Student: The target is a DUF3788 domain-containing protein from Bacillota: MFERMLDKSRKPDEAEIREYIGEDSYKRLCQFESILSEQYQLSKELRFPFGNHYGWGYKLSHKSIHLCYAFFEKGAFTITVQIGDRQVPKAEQIIAEMSPKARELWANRYPCGDIGGWIHYRVLEDEELAEVISFVNAKRAPK

The starting binder is an antibody Fv: VH: QITLKESGPTLVKPTQTLTLTCTFSGFSISNPLFVGSWIRQPPGKALEWLALIFHNDGKENNPSLKSRLTVTKDTSKNQVVLTMTNMDPVDTATYYCARVGPPGELDYWGQGTLVTVSS VL: DIQMTQSPSSLSTSVGDRVTITCRASQGIDDDLAWYQQKPGKAPKLLIYEAHSLTSGVASRFSGSGSGTDFTFTISSLQPEDVATYFCQQSYDFPLTFGQGTKLEIK

The predicted pose of the binder on its target:
Amino acid sequence: MFERMLDKSRKPDEAEIREYIGEDSYKRLCQFESILSEQYQLSKELRFPFGNHYGWGYKLSHKSIHLCYAFFEKGAFTITVQIGDRQVPKAEQIIAEMSPKARELWANRYPCGDIGGWIHYRVLEDEELAEVISFVNAKRAPK
Amino acid sequence: QITLKESGPTLVKPTQTLTLTCTFSGFSISNPLFVGSWIRQPPGKALEWLALIFHNDGKENNPSLKSRLTVTKDTSKNQVVLTMTNMDPVDTATYYCARVGPPGELDYWGQGTLVTVSS
Amino acid sequence: DIQMTQSPSSLSTSVGDRVTITCRASQGIDDDLAWYQQKPGKAPKLLIYEAHSLTSGVASRFSGSGSGTDFTFTISSLQPEDVATYFCQQSYDFPLTFGQGTKLEIK
Repeated sequence: MFERMLDKSRKPDEAEIREYIGEDSYKRLCQFESILSEQYQLSKELRFPFGNHYGWGYKLSHKSIHLCYAFFEKGAFTITVQIGDRQVPKAEQIIAEMSPKARELWANRYPCGDIGGWIHYRVLEDEELAEVISFVNAKRAPK
Repeated sequence: QITLKESGPTLVKPTQTLTLTCTFSGFSISNPLFVGSWIRQPPGKALEWLALIFHNDGKENNPSLKSRLTVTKDTSKNQVVLTMTNMDPVDTATYYCARVGPPGELDYWGQGTLVTVSS
Repeated sequence: DIQMTQSPSSLSTSVGDRVTITCRASQGIDDDLAWYQQKPGKAPKLLIYEAHSLTSGVASRFSGSGSGTDFTFTISSLQPEDVATYFCQQSYDFPLTFGQGTKLEIK
């Protein structure tokens, strides 16, 4: 369930991504990209980051500044955001108003630095887009 | 604060098996995103990646060392273990353990342990 | 295997100078490249990941750029504490491979 696209030799096209993540997830991903395009000078690159654990995804950047990954999964996608130590105060500000899911993901973040970490937010519902965008905004304020 | 510490013998004779242990503090290797790795550096030479292990016991070994390497972990002790068979004087190096971050970078390193292989 | 070639192998320059080190991959690796600093007798320290992303707690005088096969590491104004060996590492494909290193000294 939620299997990643782990074949590095088989680069997916847009139609394959849409079929794999499913129609509802594809619409959510497009909406996510659209909102980020309004907030940032967004670039999107199809990548297979480190190892056979993550699989194919989009690397989303503001100019040359990495914002997040969107990893393709069977029936879903996961947004992966690194919050550095300097960005933790902002993340803690926004988490107080977030869902139990978001608070749990923050509490269990994959640690980096002293207090920062990686957030892996699997997006399953339309309402979750606002929360995951807020984590991206905590990493880098929109311009 | 995340720290890693290598432990094991500092002197090994040729043909013997080396076993090194990496103990993690401040981070649980049961974390489902965990990746641990071993790297070595012969004196005055370049770093060489040896092996890695994922939280689910998936493994990758440097093919140049063929089947000499075994990497395992013990989540109850928060440890990653490297076993390297048939040691030779050319294997004399400082051995490091490291954590691998999601992009594949080695974001935390142990202090290293020098292993000398001589008769 | 992906070979990583650094240039120069050593460099001697003055405090305050701009330092540039290059790394070339034997095939395209997108931006799956990290830069490390290693001081004598110490473990390597990660400075830059994904070619140009600065690790938390690392001074802003350090930067990286490039994609594909050609990568550059820069120290905008060399400080005495920057004396070290610097090396790159690719994570595009297994086995993970490192550059041979660039030894940086102060004149």

Where do they meet?

Tutor: Every structure and binding outcome here is predicted by computation, not measured. Binder residues carry H: or L: for the heavy or light chain, numbered sequentially along each; target residues have no prefix.

The heavy chain packs against Y110, P111, W118 and H120 on the target's strands, and both chains surround F50 in a target loop. The light chain also reaches the basic residues K8, R47 and K59. Each variant is compared with the parent sequence, meaning the best design so far.

Student: Is the binder worse after L:D93I?

Tutor: No, it is predicted to bind about the same. Aspartate and isoleucine both only graze K8 from this CDR-L3 position, so the charge seems to contribute little. The parent sequence stays.

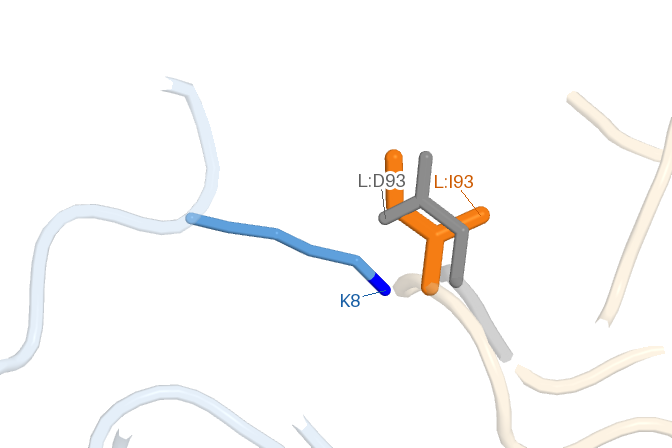
L:D93I beside K8, with the old side chain gray, the new one orange and the target blue. Throughout, dashed lines are the polar contacts of just the one model drawn; the discussion ignores those that don't recur across predictions.

Student: True or false: H:L33I with L:E50S would cost some binding.

Tutor: True, predicted binding is lost, and both are dropped. In the parent sequence, H:L33 in CDR-H1 rests on Y110 and H120, while L:E50 in CDR-L2 hydrogen-bonds to Y69. The variant cannot be placed reliably on the target, so its contacts cannot show which mutation is responsible.

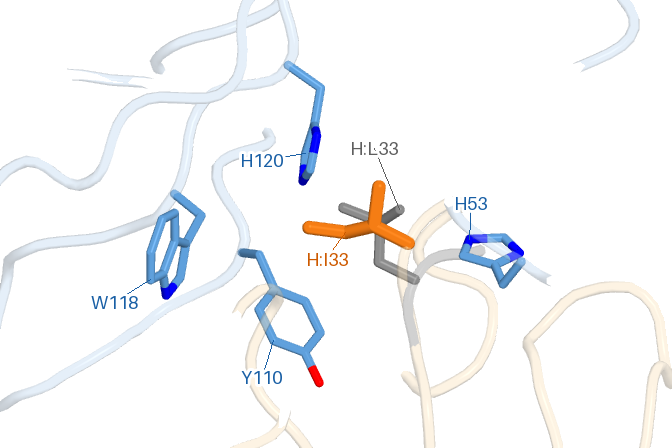
H:L33I with target residues H53, Y110, W118 and H120.

Student: Say whether H:L33H hurts or helps.

Tutor: It helps in the prediction, and joins the parent sequence. Histidine keeps leucine's packing against Y110 and H120 and adds a hydrogen bond to Y54. A flat ring with polar nitrogens plausibly suits this aromatic patch because it can do both jobs.

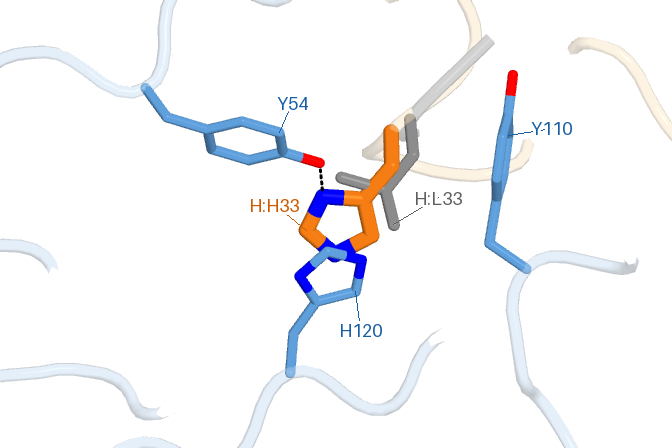
H:L33H with target residues Y54, Y110 and H120.

Student: Does H:P103L with L:D32Q weaken or strengthen the grip?

Tutor: It strengthens the modelled grip, and both carry forward. In CDR-H3, proline packs only against W118, whereas the longer leucine also reaches P49 and Y69. In CDR-L1, aspartate skims F48 and F50, whereas glutamine lies against P49 and hydrogen-bonds to its backbone. A bond from L:S56 to D85 is lost. Fuller packing around P49 may explain the gain, but neither mutation can be credited alone.

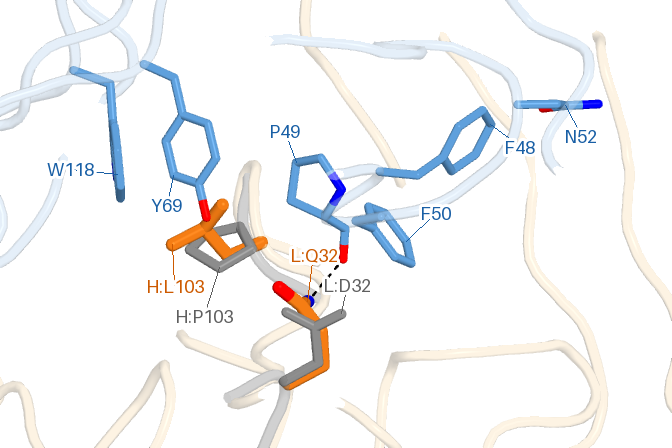
H:P103L and L:D32Q with target residues including P49, F50, Y69 and W118.

Student: Is the binder worse after L:S56Y with L:D93E?

Tutor: No, predicted binding is about the same, so neither is kept. In CDR-L2, tyrosine still touches D85 but trades serine's hydrogen bond to that residue's backbone for contact with G113. Glutamate, like aspartate, hardly engages K8. Elsewhere, L:E50 loses a hydrogen bond to H66.

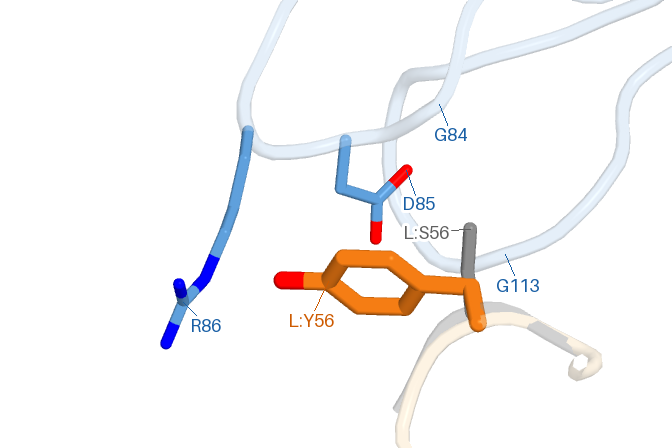
L:S56Y with target residues G84, D85, R86 and G113.

Student: True or false: L:S91K would cost some binding.

Tutor: False; computed binding is retained, and the parent sequence stands. Serine in CDR-L3 brushes P49 and F50, and lysine brushes only F50, finding no partner for its charge. The bond from L:E50 to H66 again disappears without evident cost.

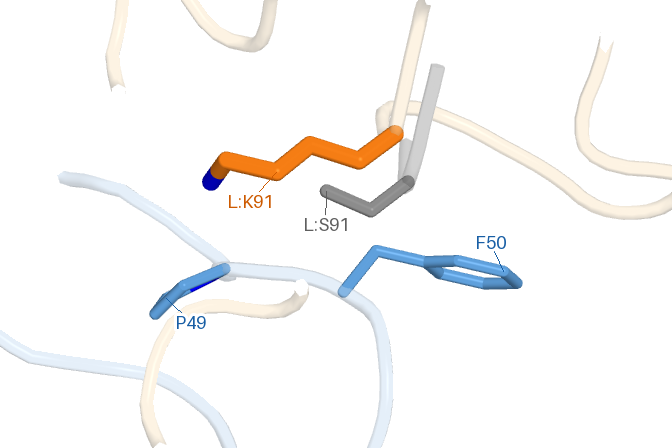
L:S91K with target residues P49 and F50.

Student: Say whether H:F54L with H:L103D hurts or helps.

Tutor: The pair hurts predicted binding and is discarded. In CDR-H2, leucine keeps phenylalanine's contact with H53. H:D103 hydrogen-bonds to Y69 but gives up the packing against P49, Y69 and W118, while H:R99, H:V100 and H:P102 lose contacts with Y110. Burying a charge in a largely nonpolar patch is a likely cost, though the mutations are not separated.

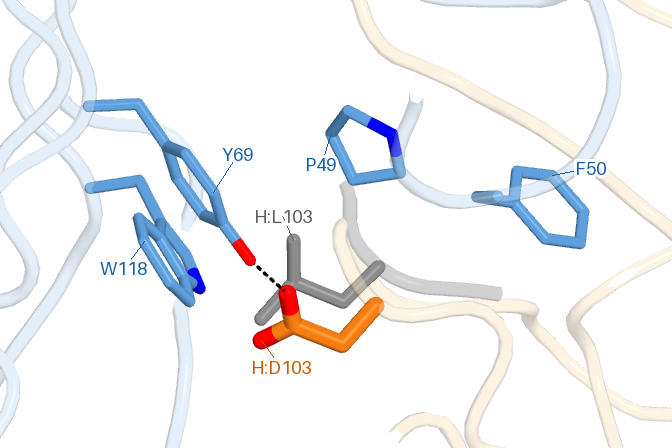
H:L103D with target residues P49, F50, Y69 and W118.

Student: Does H:G58D weaken or strengthen the grip?

Tutor: It is predicted to strengthen it, and enters the parent sequence. Glycine at this CDR-H2 position makes no lasting contact. Aspartate reaches H53, touching it and forming a hydrogen bond. That added polar contact probably explains the gain, which comes even though L:E50 loses its bond to H66.

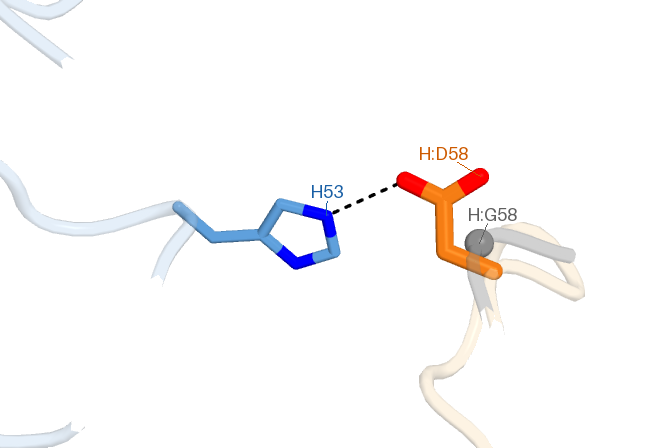
H:G58D with target residue H53.

Student: Is the binder worse after L:Q32M with L:H52N?

Tutor: No, it is expected to bind better, and both are kept. Methionine lies against P49, as glutamine does in the current parent sequence. In CDR-L2, asparagine preserves histidine's hydrogen bond to the S64 backbone. L:E50 regains its bond to H66, and L:F94 leaves G51. Nonpolar methionine may suit a proline ring better, but such similar contacts do not settle the cause.

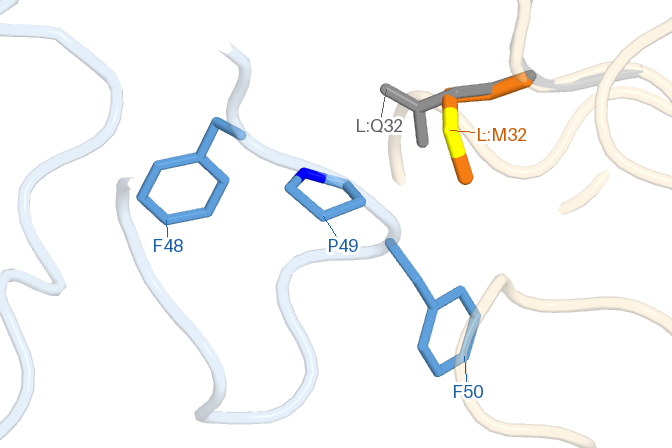
L:Q32M with target residues F48, P49 and F50.

Student: True or false: H:F54H with L:Y49K would cost some binding.

Tutor: True, modelled binding falls, and neither is kept. Histidine holds on to H53 but loses phenylalanine's contact with N52. In the light-chain framework, lysine still hydrogen-bonds to Q82 but lacks tyrosine's packing against Q82 and W118. H:L103 also slips off P49. Lost packing at either mutated position could be responsible.

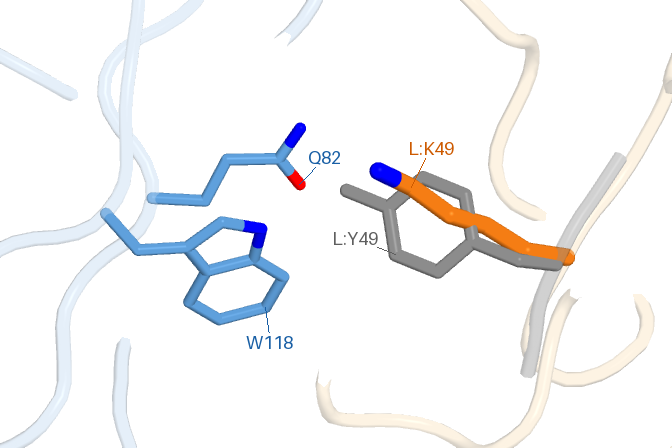
L:Y49K with target residues Q82 and W118.

Student: Say whether H:N31I with H:H33L hurts or helps.

Tutor: It hurts, by prediction, so the parent sequence stays. Isoleucine in CDR-H1 touches Y110, as asparagine does. H:L33 rests against Y54 and H120, without histidine's hydrogen bond to Y54 or its contact with Y110. This agrees with the earlier advantage of histidine over leucine, though H:N31I may contribute too.

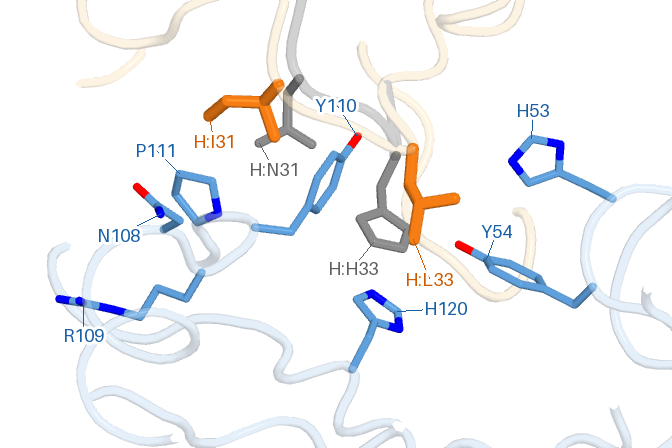
H:H33L and H:N31I with target residues including Y54, Y110 and H120.

Student: Does H:V100I weaken or strengthen the grip?

Tutor: Neither, the computed grip is essentially unchanged, and valine stays. Both residues pack against F50 from CDR-H3 and hydrogen-bond to Y110 through their backbone. Isoleucine's extra carbon finds no new partner.

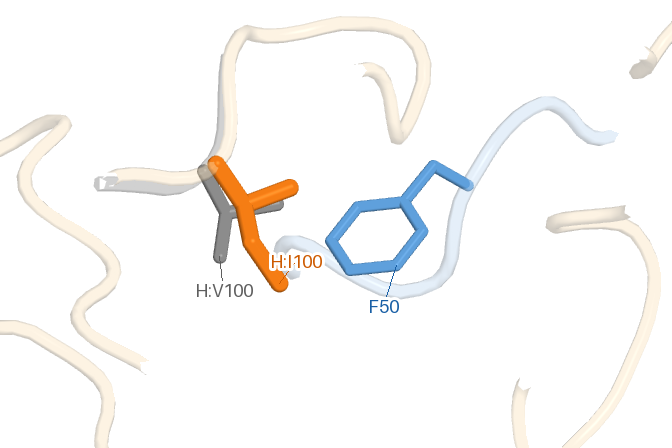
H:V100I with target residue F50.

Student: Is the binder worse after H:H33Y with H:F54Y?

Tutor: No, it is predicted to bind about the same, and neither is adopted. H:Y33 packs against Y54, Y110 and H120 but lacks the hydrogen bond to Y54. H:Y54 keeps H53 and swaps packing against N52 for a bond to its backbone. Elsewhere, L:F94 gains G51, H:L103 loses P49 and L:S91 loses F50. Gains and losses may cancel.

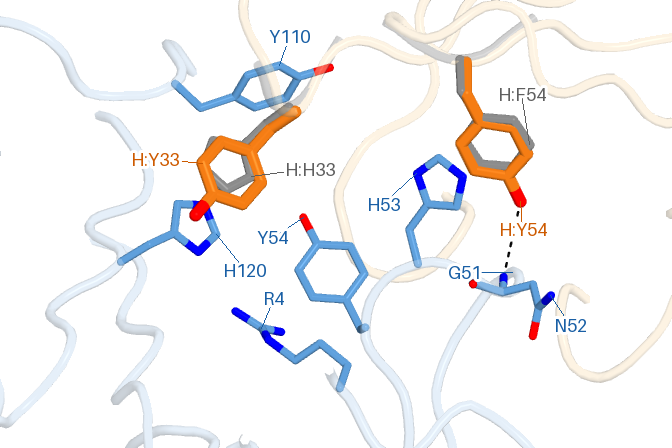
H:H33Y and H:F54Y with target residues including N52, H53, Y54, Y110 and H120.

Student: True or false: H:L103K would cost some binding.

Tutor: True, and the predicted loss is large, so leucine stays. Lysine still lies against Y69 and W118 and even hydrogen-bonds to H66, but it loses P49. The bonds from H:H33 to Y54 and H:D58 to H53 also vanish, although H:E60 gains one to N52. As with aspartate here, a charge seems poorly accommodated, and it may unsettle other parts of the interface.

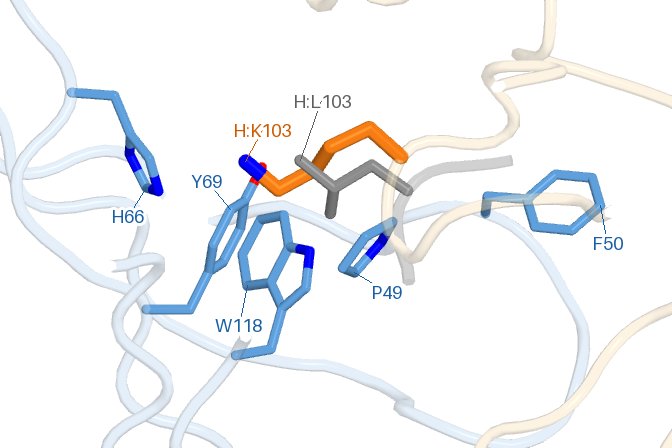
H:L103K with target residues P49, F50, H66, Y69 and W118.

Student: Say whether L:D31V hurts or helps.

Tutor: It hurts predicted binding severely and is dropped. This CDR-L1 aspartate forms a salt bridge with K59, despite sitting near the like-charged E45. Valine only grazes R47 and K59. Other contacts shift too, including loss of the bond from L:E50 to H66, but other variants tolerate that loss. The missing salt bridge is the likelier cause.

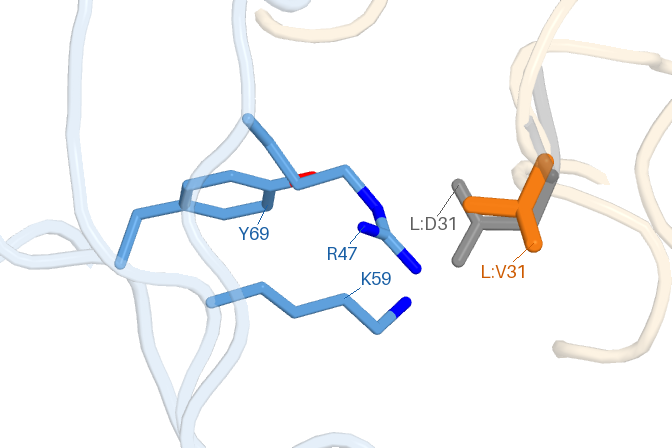
L:D31V with target residues R47, K59 and Y69.

Student: Does H:H33Y with L:D30Y weaken or strengthen the grip?

Tutor: It greatly weakens the modelled grip, and neither is kept. In CDR-L1, tyrosine touches R47 but cannot replace aspartate's salt bridge to it. H:Y33 again keeps its packing without the bond to Y54, and a new salt bridge from L:D93 to K8 does not compensate. Since H:H33Y is tolerated alongside H:F54Y, suspicion falls on L:D30Y, though no variant isolates it.

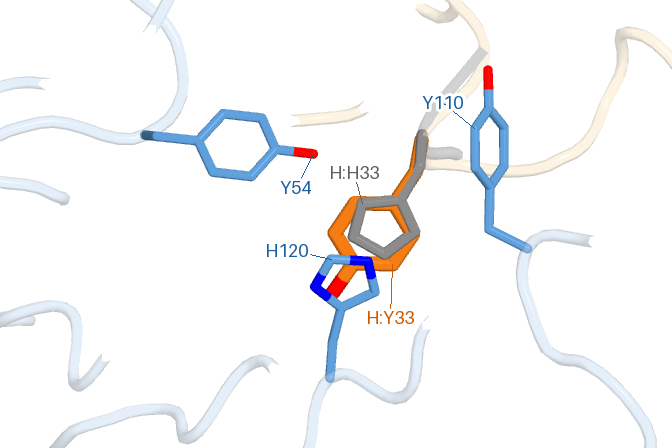
H:H33Y with target residues Y54, Y110 and H120.

Student: Is the binder worse after H:F27T?

Tutor: No, computed binding is about the same, and phenylalanine stays. Its ring in CDR-H1 rests on Y110 and P111, which threonine scarcely reaches. H:R99, H:V100 and H:P102 also lose contacts with Y110, while H:V35 gains one with F50. The contacts do not explain why these losses cost so little.

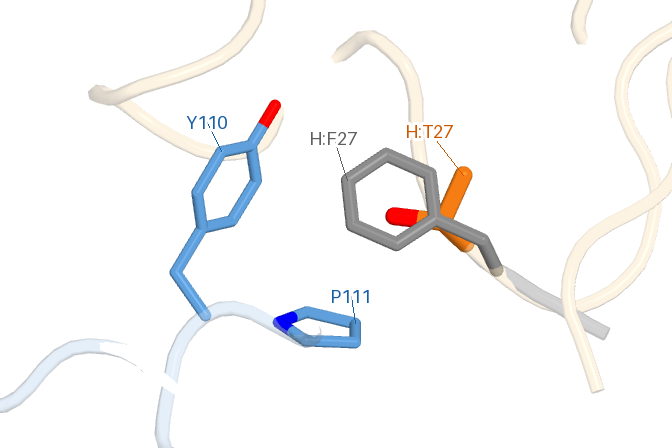
H:F27T with target residues Y110 and P111.

Student: Which design is best overall?

Tutor: The one carrying H:L33H, H:G58D, H:P103L, L:D32M (by way of glutamine) and L:H52N. It is predicted to bind far better than the start, with a confidently modelled interface. Its sequence is: VH: QITLKESGPTLVKPTQTLTLTCTFSGFSISNPHFVGSWIRQPPGKALEWLALIFHNDDKENNPSLKSRLTVTKDTSKNQVVLTMTNMDPVDTATYYCARVGPLGELDYWGQGTLVTVSS VL: DIQMTQSPSSLSTSVGDRVTITCRASQGIDDMLAWYQQKPGKAPKLLIYEANSLTSGVASRFSGSGSGTDFTFTISSLQPEDVATYFCQQSYDFPLTFGQGTKLEIK

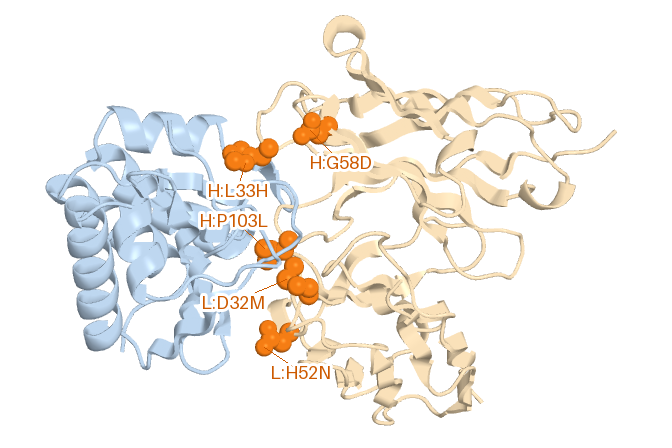
The final complex, with the target pale blue, the binder pale orange and side chains that differ from the start as orange spheres.

Student: What does this target want from a binder?

Tutor: The predictions favor a nonpolar core with polar partners around it. H:L103 supplies an uncharged, hydrophobic side chain against P49, Y69 and W118, with L:M32 also on P49. H:L52, H:V100, L:F94 and L:L96 surround F50. Nearby, the favored residues both pack and hydrogen-bond: histidine at H:33 bonds to Y54, and aspartate at H:58 to H53.

They also favor acidic residues facing the target's basic patch, most clearly L:D31 for K59 and probably L:D30 for R47. Keeping L:E50, L:Y49 and a large aromatic ring at H:54 looks prudent, though that evidence comes from paired mutations.

The substitutions tried at H:27, H:100, L:56, L:91 and L:93 barely change predicted binding. What the predictions most discourage is putting a charge at H:103 or removing the acids that pair with R47 and K59.